Q: What is the target here?

A: A thioesterase domain-containing protein from Bacteroidota; the sequence may be only one domain of it. Both the structures and the binding outcomes described here are computed, and none has been measured.

Q: These are the two chains to begin with.
Target: MSETKKTRTFEWANPLETAEKAKAMSGYDFLNGILKGTISRPPIAAALEFNPLAVEEGKVTFEFEPQEYHYNPIGSVHGGVISTLLDTAMGCALHSKLPQGTAYTTLELKVNFTKAVTDRCGKMKAEGRIIHLGKSIALVEADLKDDQGKLYAHSVSTCMILKF
Starting binder: GNFAPGYTAKEIAAIRAAWNRVKPISDDLELVGDAVRELITEYKAAGKTDYTIEEFVQESFKRYDELLAQ

Predicted complex (target, then binder):
């Protein structure tokens, strides 16, 4: 007998159209648009199923609920998924402080995995926050915690601030 | 993450390569950032696309040295 397959369906909006909206806004307003649902989340957030929960200047929190389709072959959430989530939280924390016409790109990303993430963790929060915001360089950190505040991962990144 | 409208993949790769190569010789990350950002900004304004990543890295070292000497 053939193995029963599991299915997940998700949708995403045209990322080029979303990018055009983002170019015309401050980072804070753009991220609040996503939080409120008036702007579509990036396709990677749809694919990995994480959403903003709170947007403050310099601090952005995402909600993430681990699922089987996030798993590596040994039954825990793939480190790449966690890394993508934390990278997003950190980039958005920086973006939330940037005016219209200012961009950024991540130069370095490091993630420390402190506890295995499984679908038994329930809803988790990934909170990104600025450590240093300079003229050319920002330092950002993030952590991933369950609803009891237990730490599962911590990350840092370095971003360059650019004009467009 | 990345939100860099108007920057090409090559420009981003050049920025990242220069950052990784220049940073280790400095105790002033903002100065490294200034060197790399100023250089890519100049190249972009001039429409300069005929450089290799290694050439951009070497010019970033030179710019860093110039800024450090000020």
């Amino acid at each position: 007998m053939s193995e029963t397959k599991k299915t997940r369906t998700f949708e995403w909006a045209n990322p080029l159209e979303t990018a055009e909206k983002a170019k015309a806004m401050s980072g804070y307003d753009f991220l609040n648009g996503i939080l409120k649902g008036t702007i579509s989340r990036p396709p990677i957030a749809a694919a990995l199923e994480f959403n903003p929960l709170a947007v403050e200047e310099g601090k952005v929190t995402f909600e993430f609920e681990p699922q089987e389709y996030h798993y590596n072959p040994i039954g825990s959430v793939h480190g790449g998924v966690i890394s993508t989530l934390l990278d997003t939280a950190m980039g958005c924390a920086l973006h939330s402080k940037l005016p219209q016409g200012t961009a950024y790109t991540t130069l370095e990303l490091k993630v420390n995995f402190t506890k295995a993430v499984t679908d038994r963790c329930g809803k988790m929060k990934a909170e990104g926050r600025i450590i240093h915001l300079g003229k050319s360089i920002a330092l950002v950190e993030a952590d991933l915690k369950d609803d009891q505040g237990k730490l599962y991962a911590h990350s840092v990144s370095t971003c360059m601030i650019l004009k467009f | 993450g990345n939100f860099a409208p108007g920057y090409t993949a090559k420009e981003i790769a050049a920025i990242r390569a220069a950052w990784n190569r220049v940073k280790p010789i400095s105790d002033d990350l903002e100065l490294v950032g200034d060197a790399v950002r100023e250089l890519i900004t100049e190249y972009k304004a001039a429409g300069k696309t005929d450089y290799t990543i290694e050439e951009f890295v070497q010019e970033s070292f030179k710019r860093y040295d110039e800024l450090l000497a000020q």
Where on the target does the binder sit?

A: Mostly on strand residues, Thr102 to Glu108 and Thr158 to Lys163, with Ile137 as well. Around them lie helix residues Ala19, Ala22, Lys23, Asp87 and His95, and loop residues Lys135, Ser136 and Phe164. The surface is largely greasy or threonine-rich, with a few charges. The 70-residue minibinder meets it with its N-terminal loop and first two helices.

Q: Take the mutant Arg37Thr. What does Arg37 do?

A: It sits on helix 2, packing against target Ser136 and hydrogen-bonding to it, but close to the like charge of Lys135. The swap is predicted to be tolerated, with no real change, so the starting design stays the reference. Thr37 rests on Met160 instead. Perhaps losing the hydrogen bond is offset by removing a like charge.

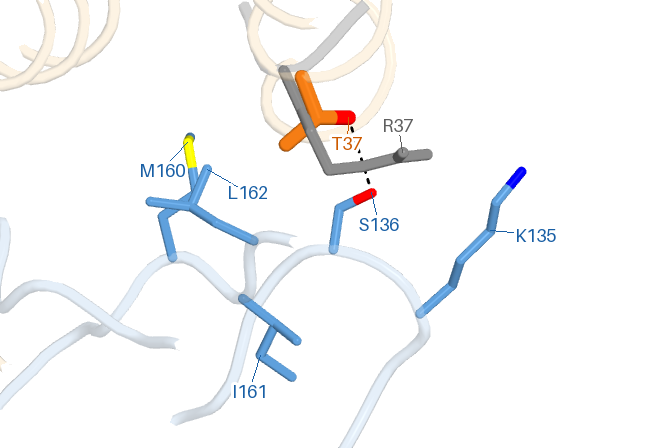
Close-up of Arg37Thr, with the old side chain gray, the new one orange, and target residues Lys135, Ser136, Met160, Ile161 and Leu162 blue. Here and below, any dashes link polar atoms that lie close in one sampled model; the text counts only contacts that most of the models share.

Q: What about Ile12Asn/Gly33His?

A: Ile12, on helix 1, packs against target Thr105. Gly33, on helix 2, lies lightly near Ser136, Ile137 and Met160. The mutant is predicted to be severely damaging, and the reference stands. The model offers no dependable placement, so new contacts cannot be read. A polar residue replacing a greasy one may contribute, but the two swaps cannot be separated.

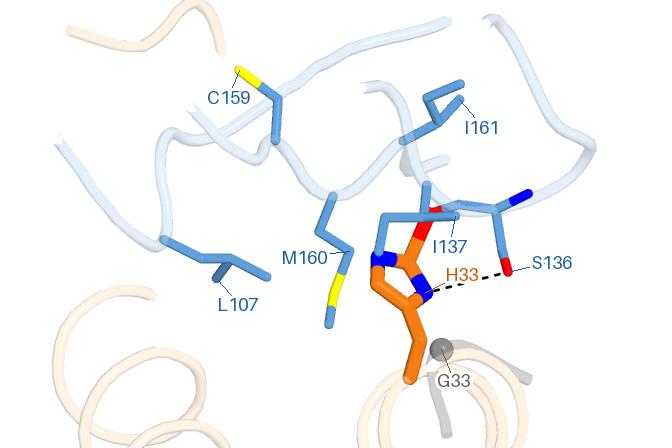
Close-up of Gly33His, with target residues Leu107, Ser136, Ile137, Cys159, Met160 and Ile161 drawn.

Q: And Trp19Phe, also on helix 1?

A: Trp19 packs on target Leu107, Glu108, Ile137 and Thr158, and hydrogen-bonds to Glu108. The swap is clearly favored by the calculation and becomes the reference. Phe19 keeps Leu107, Ile137 and Thr158 but gives up Glu108. Nearby, binder Asn20 gains a hydrogen bond to the backbone of Leu107, and Glu30 now packs on Ile137. The likely reason is that a smaller aromatic ring still suits this greasy patch.

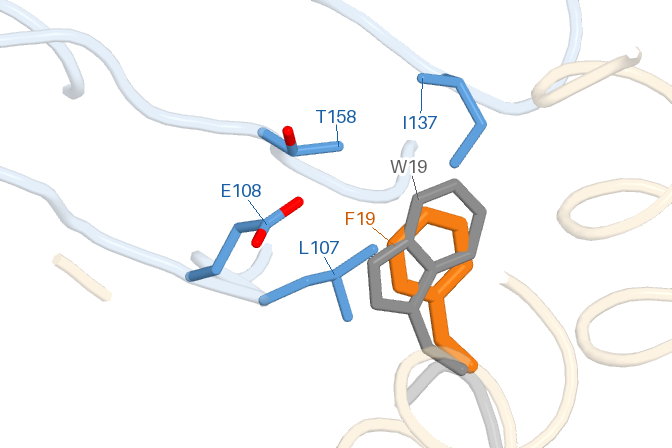
Close-up of Trp19Phe, with target residues Leu107, Glu108, Ile137 and Thr158 drawn.

Q: On that reference, how does Asn2Ser/Leu29Lys do?

A: Asn2, in the N-terminal loop, hydrogen-bonds to target Thr105; Leu29, on helix 2, only skims Ile137 and Leu139. The mutant comes out plainly behind in the prediction and is dropped. Ser2 keeps the Thr105 bond and adds packing there. Lys29 forms a salt bridge with Glu108, a hydrogen bond to Thr158 and packing on Ile137. Binder Glu30, however, loses its packing on Gly134 and its bond to the Ser136 backbone, which may outweigh the gains.

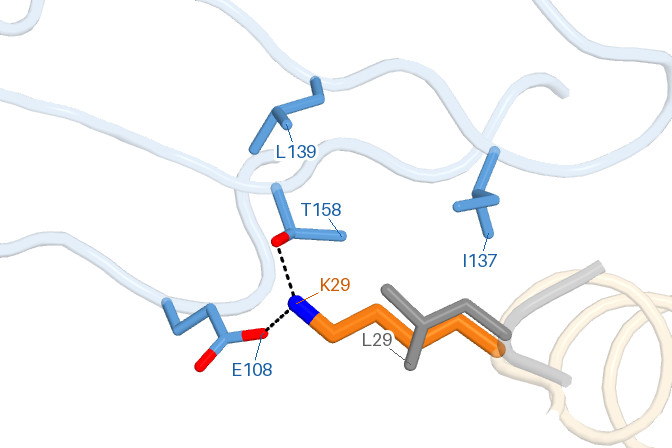
Close-up of Leu29Lys in the Asn2Ser/Leu29Lys mutant, with target residues Glu108, Ile137, Leu139 and Thr158 drawn.

Q: Asn20Gln/Leu29Lys, then?

A: Asn20, on helix 1, hydrogen-bonds to the Leu107 backbone, while Leu29 makes the same light contacts as before. This pair is strongly disfavored by the calculation, so the Phe19 design remains the reference. Gln20 keeps its bond and adds packing and a hydrogen bond at Glu108. Lys29 again bridges to Glu108 and bonds to Thr158, while Arg16 loses its packing on Leu107. These contacts do not explain so large a drop.

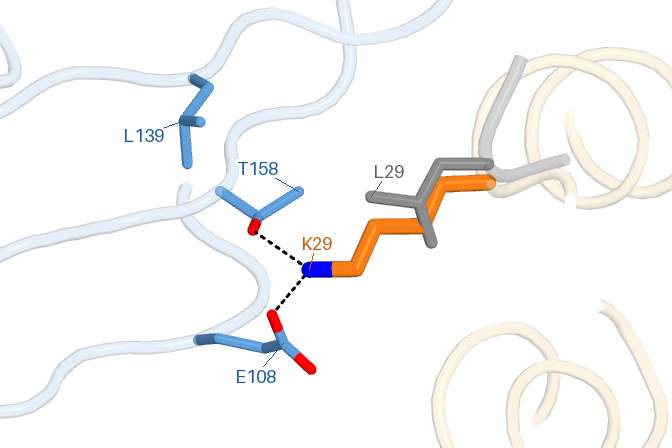
Close-up of Leu29Lys in the Asn20Gln/Leu29Lys mutant, with target residues Glu108, Leu139 and Thr158 drawn.

Q: What happens with Phe19Ser/Glu30His?

A: Phe19 packs on Leu107, Ile137 and Thr158. Glu30, on helix 2, hydrogen-bonds to His132 and to the backbones of Lys135, Ser136 and Ile137, and packs on Gly134 and Ile137. The mutant is predicted to be very harmful, and the reference is unchanged. Its modelled position is too uncertain to assign contacts. Small, polar Ser19 probably fills the greasy patch poorly; the share due to His30 is unknown.

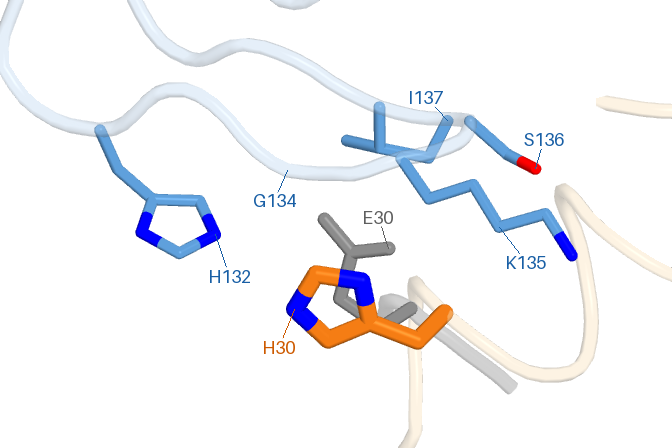
Close-up of Glu30His, with target residues His132, Gly134, Lys135, Ser136 and Ile137 drawn.

Q: Leu29Lys by itself?

A: Leu29 still only skims Ile137 and Leu139. Alone, the swap falls far behind in the prediction, and the reference holds. Lys29 does form the Glu108 salt bridge and the Thr158 hydrogen bond. Yet Phe19 loses Ile137, and Glu30 loses Gly134 and the Ser136 backbone. One added charge pair may not repay those losses.

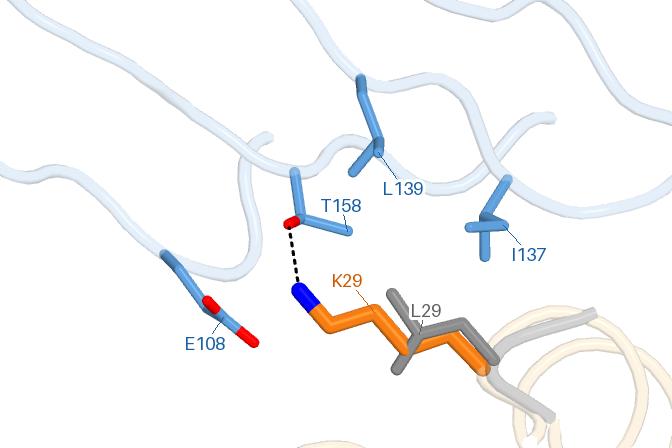
Close-up of the single swap Leu29Lys, with target residues Glu108, Ile137, Leu139 and Thr158 drawn.

Q: Now Arg16Glu/Glu30Arg, which reverses two charges.

A: Arg16, on helix 1, hydrogen-bonds to Thr105 and the Thr106 backbone and packs on Leu107. Glu30 has the bonds already described. The mutant is predicted to be highly damaging, so it is not kept. Glu16 merely grazes Arg16's old partners, and Arg30 comes near only His132. Losing both sets of hydrogen bonds is a plausible cause, though the blame cannot be divided.

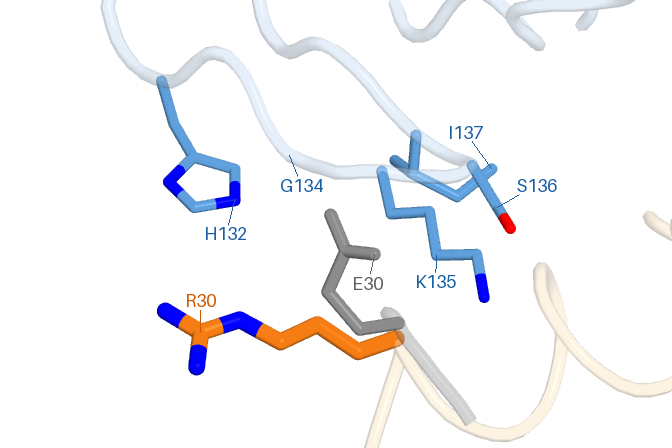
Close-up of Glu30Arg in the Arg16Glu/Glu30Arg mutant, with target residues His132, Gly134, Lys135, Ser136 and Ile137 drawn.

Q: And Ile12Gln/Ile15Lys?

A: Both sit on helix 1, Ile12 against Thr105 and Ile15 against Met160 and Leu162. The pair is disfavored by the calculation, and heavily; the reference stays. No trustworthy pose emerges from which to read contacts. Placing polar and charged side chains where greasy ones packed is the likely problem.

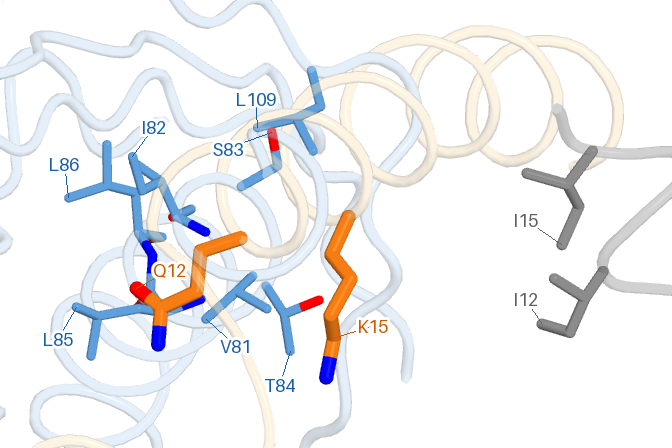
Ile12Gln/Ile15Lys laid onto the earlier design's pose, with target residues Val81, Ile82, Ser83, Thr84, Leu85, Leu86 and Leu109 drawn.

Q: How about Pro5Arg/Arg16Tyr?

A: Pro5, in the loop, packs on target Lys23 and Phe164; Arg16 makes its bonds to Thr105 and the Thr106 backbone. The mutant is predicted to be extremely harmful and goes no further. Its placement is again unreliable. Arg5 would bring a positive charge toward target Lys23, which may hurt, but Tyr16 could be equally responsible.

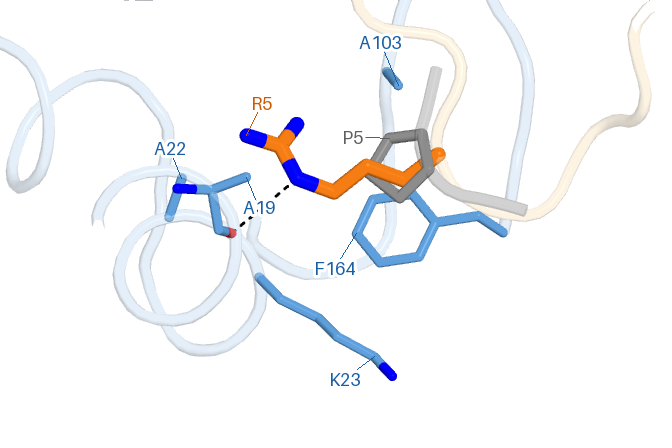
Close-up of Pro5Arg, with target residues Ala19, Ala22, Lys23, Ala103 and Phe164 drawn.

Q: Leu29Ser/Arg37Leu?

A: Leu29 touches little, while Arg37 packs on and hydrogen-bonds to Ser136 near Lys135. The mutant comes out behind in the prediction, by a plain margin, and is set aside. Ser29 stays loosely near Ile137, and Leu37 only brushes Ser136, Ile161 and Leu162. Thr37 also gave up the Ser136 bond without penalty, so that loss alone explains little. Weaker greasy packing may matter more, since Ile15 loses Leu162.

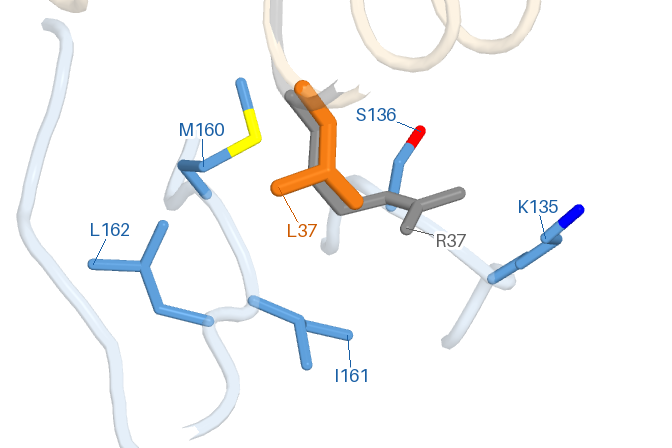
Close-up of Arg37Leu, with target residues Lys135, Ser136, Met160, Ile161 and Leu162 drawn.

Q: Asn2Ser/Pro24Glu?

A: Asn2 hydrogen-bonds to Thr105; Pro24, on helix 1, has no steady target contact. The mutant is predicted to be clearly advantageous, and both swaps enter the reference. Ser2 keeps the bond and also packs on Thr105, while binder Phe3 gains packing on Lys23 and Phe164. Smaller Ser2 may allow a closer fit. Glu24 still touches nothing, and its share is untested.

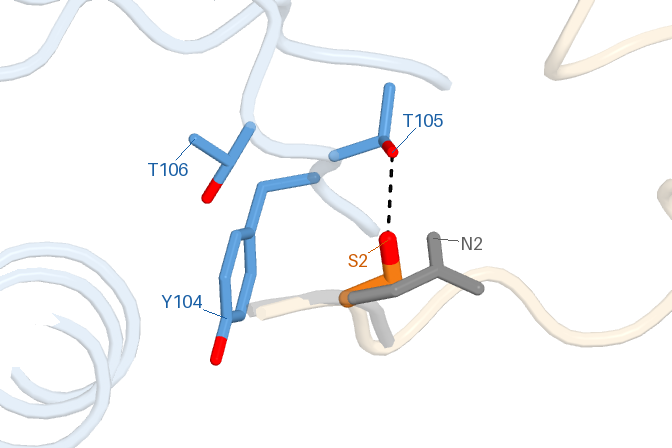
Close-up of Asn2Ser, with target residues Tyr104, Thr105 and Thr106 drawn.

Q: Asn20Gln alone, on this new reference?

A: Asn20 hydrogen-bonds to the Leu107 backbone. The swap is predicted to be harmless, level with the reference, which stays as it is. Gln20 makes the same bond, as might be expected when one amide side chain replaces another.

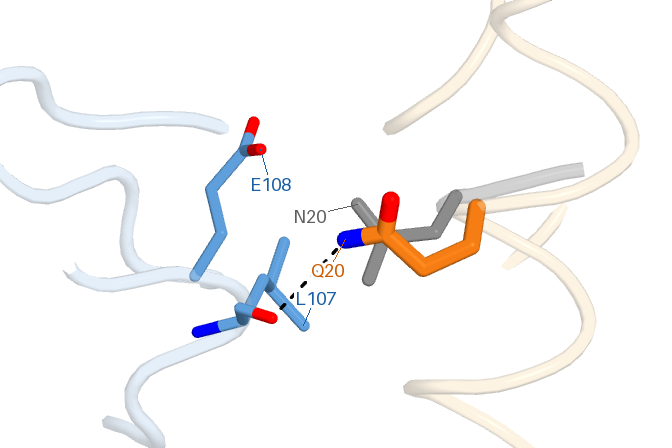
Close-up of Asn20Gln, with target residues Leu107 and Glu108 drawn.

Q: Phe19Ile/Gly33Leu adds greasy bulk on helix 2. Does that matter?

A: Phe19 packs on Leu107, Ile137 and Thr158, and Gly33 lies lightly near Ser136, Ile137 and Met160. The mutant is predicted to be badly damaging, so the reference is kept. Leu33 does pack on all three of its neighbors. Ile19, however, holds only Leu107 and Met160, and Phe3 loses Lys23 and Phe164. A greasy residue without an aromatic ring may cover this patch less well, though Leu33 could also be at fault.

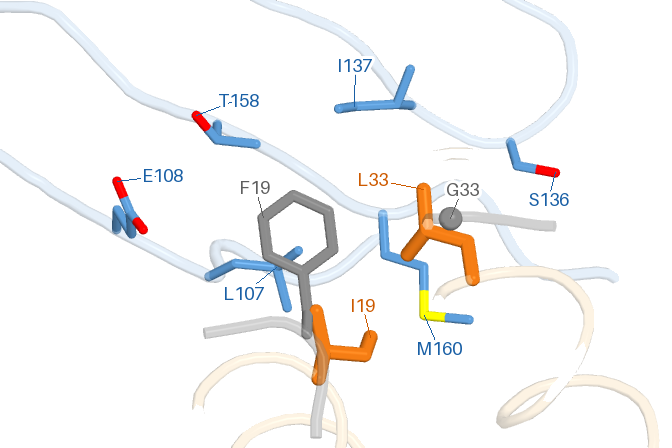
Close-up of Phe19Ile/Gly33Leu, with target residues Leu107, Glu108, Ser136, Ile137, Thr158 and Met160 drawn.

Q: Gly1Asn/Phe19Tyr?

A: Gly1 uses its backbone to hydrogen-bond with Asp87 and Thr106; Phe19 packs as before. The pair is predicted to be tolerated, neither gaining nor losing, and the reference remains. Every one of these contacts survives. That fits a first residue working through its backbone and a Tyr19 that keeps the aromatic ring.

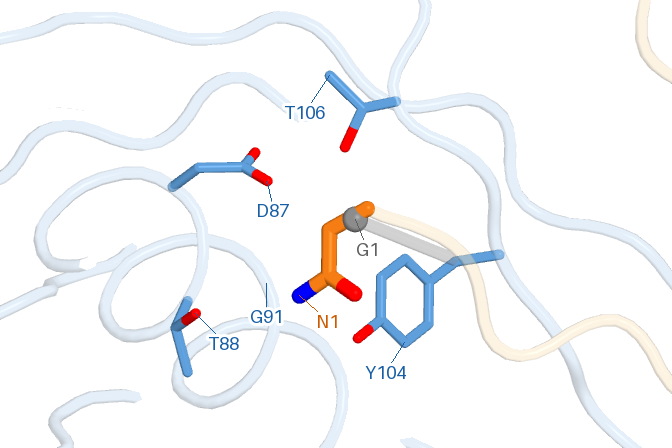
Close-up of Gly1Asn, with target residues Asp87, Thr88, Gly91, Tyr104 and Thr106 drawn.

Q: Tyr7Phe/Phe19Trp?

A: Tyr7, in the loop, packs on Leu162 and hydrogen-bonds to the Lys163 backbone; Phe19 holds its usual patch. The mutant is predicted to be harmless, about even with the reference, and is not adopted. Phe7 keeps Leu162 but loses the bond. Trp19 regains packing and a hydrogen bond at Glu108, while Asn20 loses its bond to Leu107. Gains and losses seem to balance.

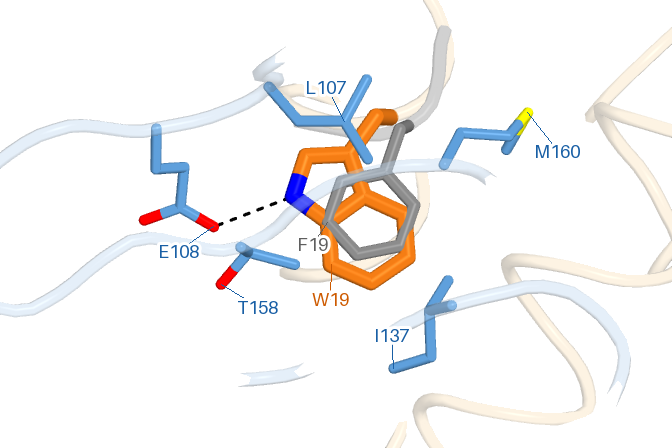
Close-up of Phe19Trp, with target residues Leu107, Glu108, Ile137, Thr158 and Met160 drawn.

Q: And Leu29Lys/Glu30Arg?

A: Leu29 skims Ile137. Glu30 hydrogen-bonds to His132 and the backbones of Lys135 and Ser136, and packs on Gly134 and Ile137. The pair is clearly favored by the calculation, and both swaps join the reference. Lys29 bridges to Glu108, where Phe19 and Lys23 now pack too, while Arg30 only grazes Ile137. Lys29 made that same bridge in mutants that fell behind, so the bridge alone is not the answer. Arg30 and the changed reference both differ here, and the contacts do not settle which matters.

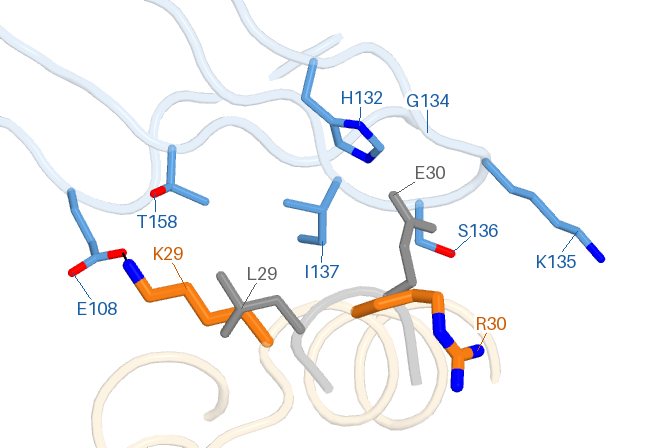
Close-up of Leu29Lys/Glu30Arg, with target residues Glu108, His132, Gly134, Lys135, Ser136, Ile137 and Thr158 drawn.

Q: Which design is best overall?

A: This last reference, carrying Asn2Ser, Trp19Phe, Pro24Glu, Leu29Lys and Glu30Arg. It comes out far ahead of the starting design in the prediction, with a confidently modelled interface.
Final binder: GSFAPGYTAKEIAAIRAAFNRVKEISDDKRLVGDAVRELITEYKAAGKTDYTIEEFVQESFKRYDELLAQ

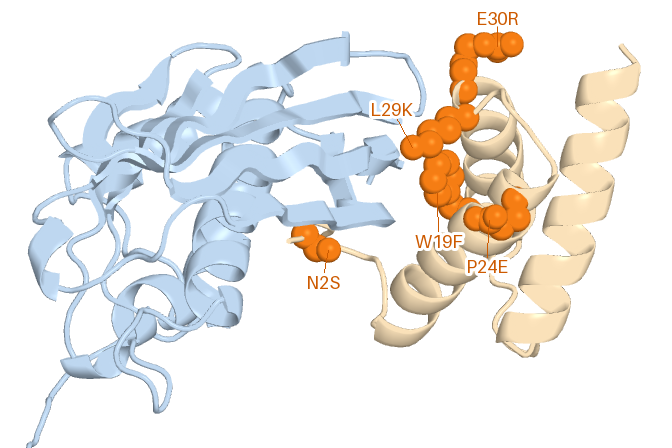
The whole final complex, with the target pale blue, the binder pale orange, and the side chains that differ from the start shown as orange spheres.

Q: So what does this target want from a binder?

A: The predictions favor an aromatic residue at 19, against Leu107, Ile137 and Thr158. Phe beats Trp in the direct test, Tyr and Trp hold level in later pairs, and the pairs with Ser or Ile fall far behind. They also favor greasy Ile12 and Ile15 against Thr105, Met160 and Leu162; polar replacements there sink, though only pairs were tried.

In the loop, Ser2 looks suited to Thr105, Pro5 to Lys23 and Phe164, and residue 1 to backbone bonding. Arg16 appears worth keeping for Thr105 and Thr106, since both mutants lacking it do very badly, each with a second swap. At 20, either amide serves.

Lys29 can pair with Glu108, but it is favored only alongside Arg30 in the later reference. Position 37 accepts Thr in the starting design, while Leu appears only in a losing pair. What to avoid, on these predictions, is polar side chains in the greasy patches, bulk at Gly33 (seen only in losing pairs), and trusting a new salt bridge to pay for contacts lost around it.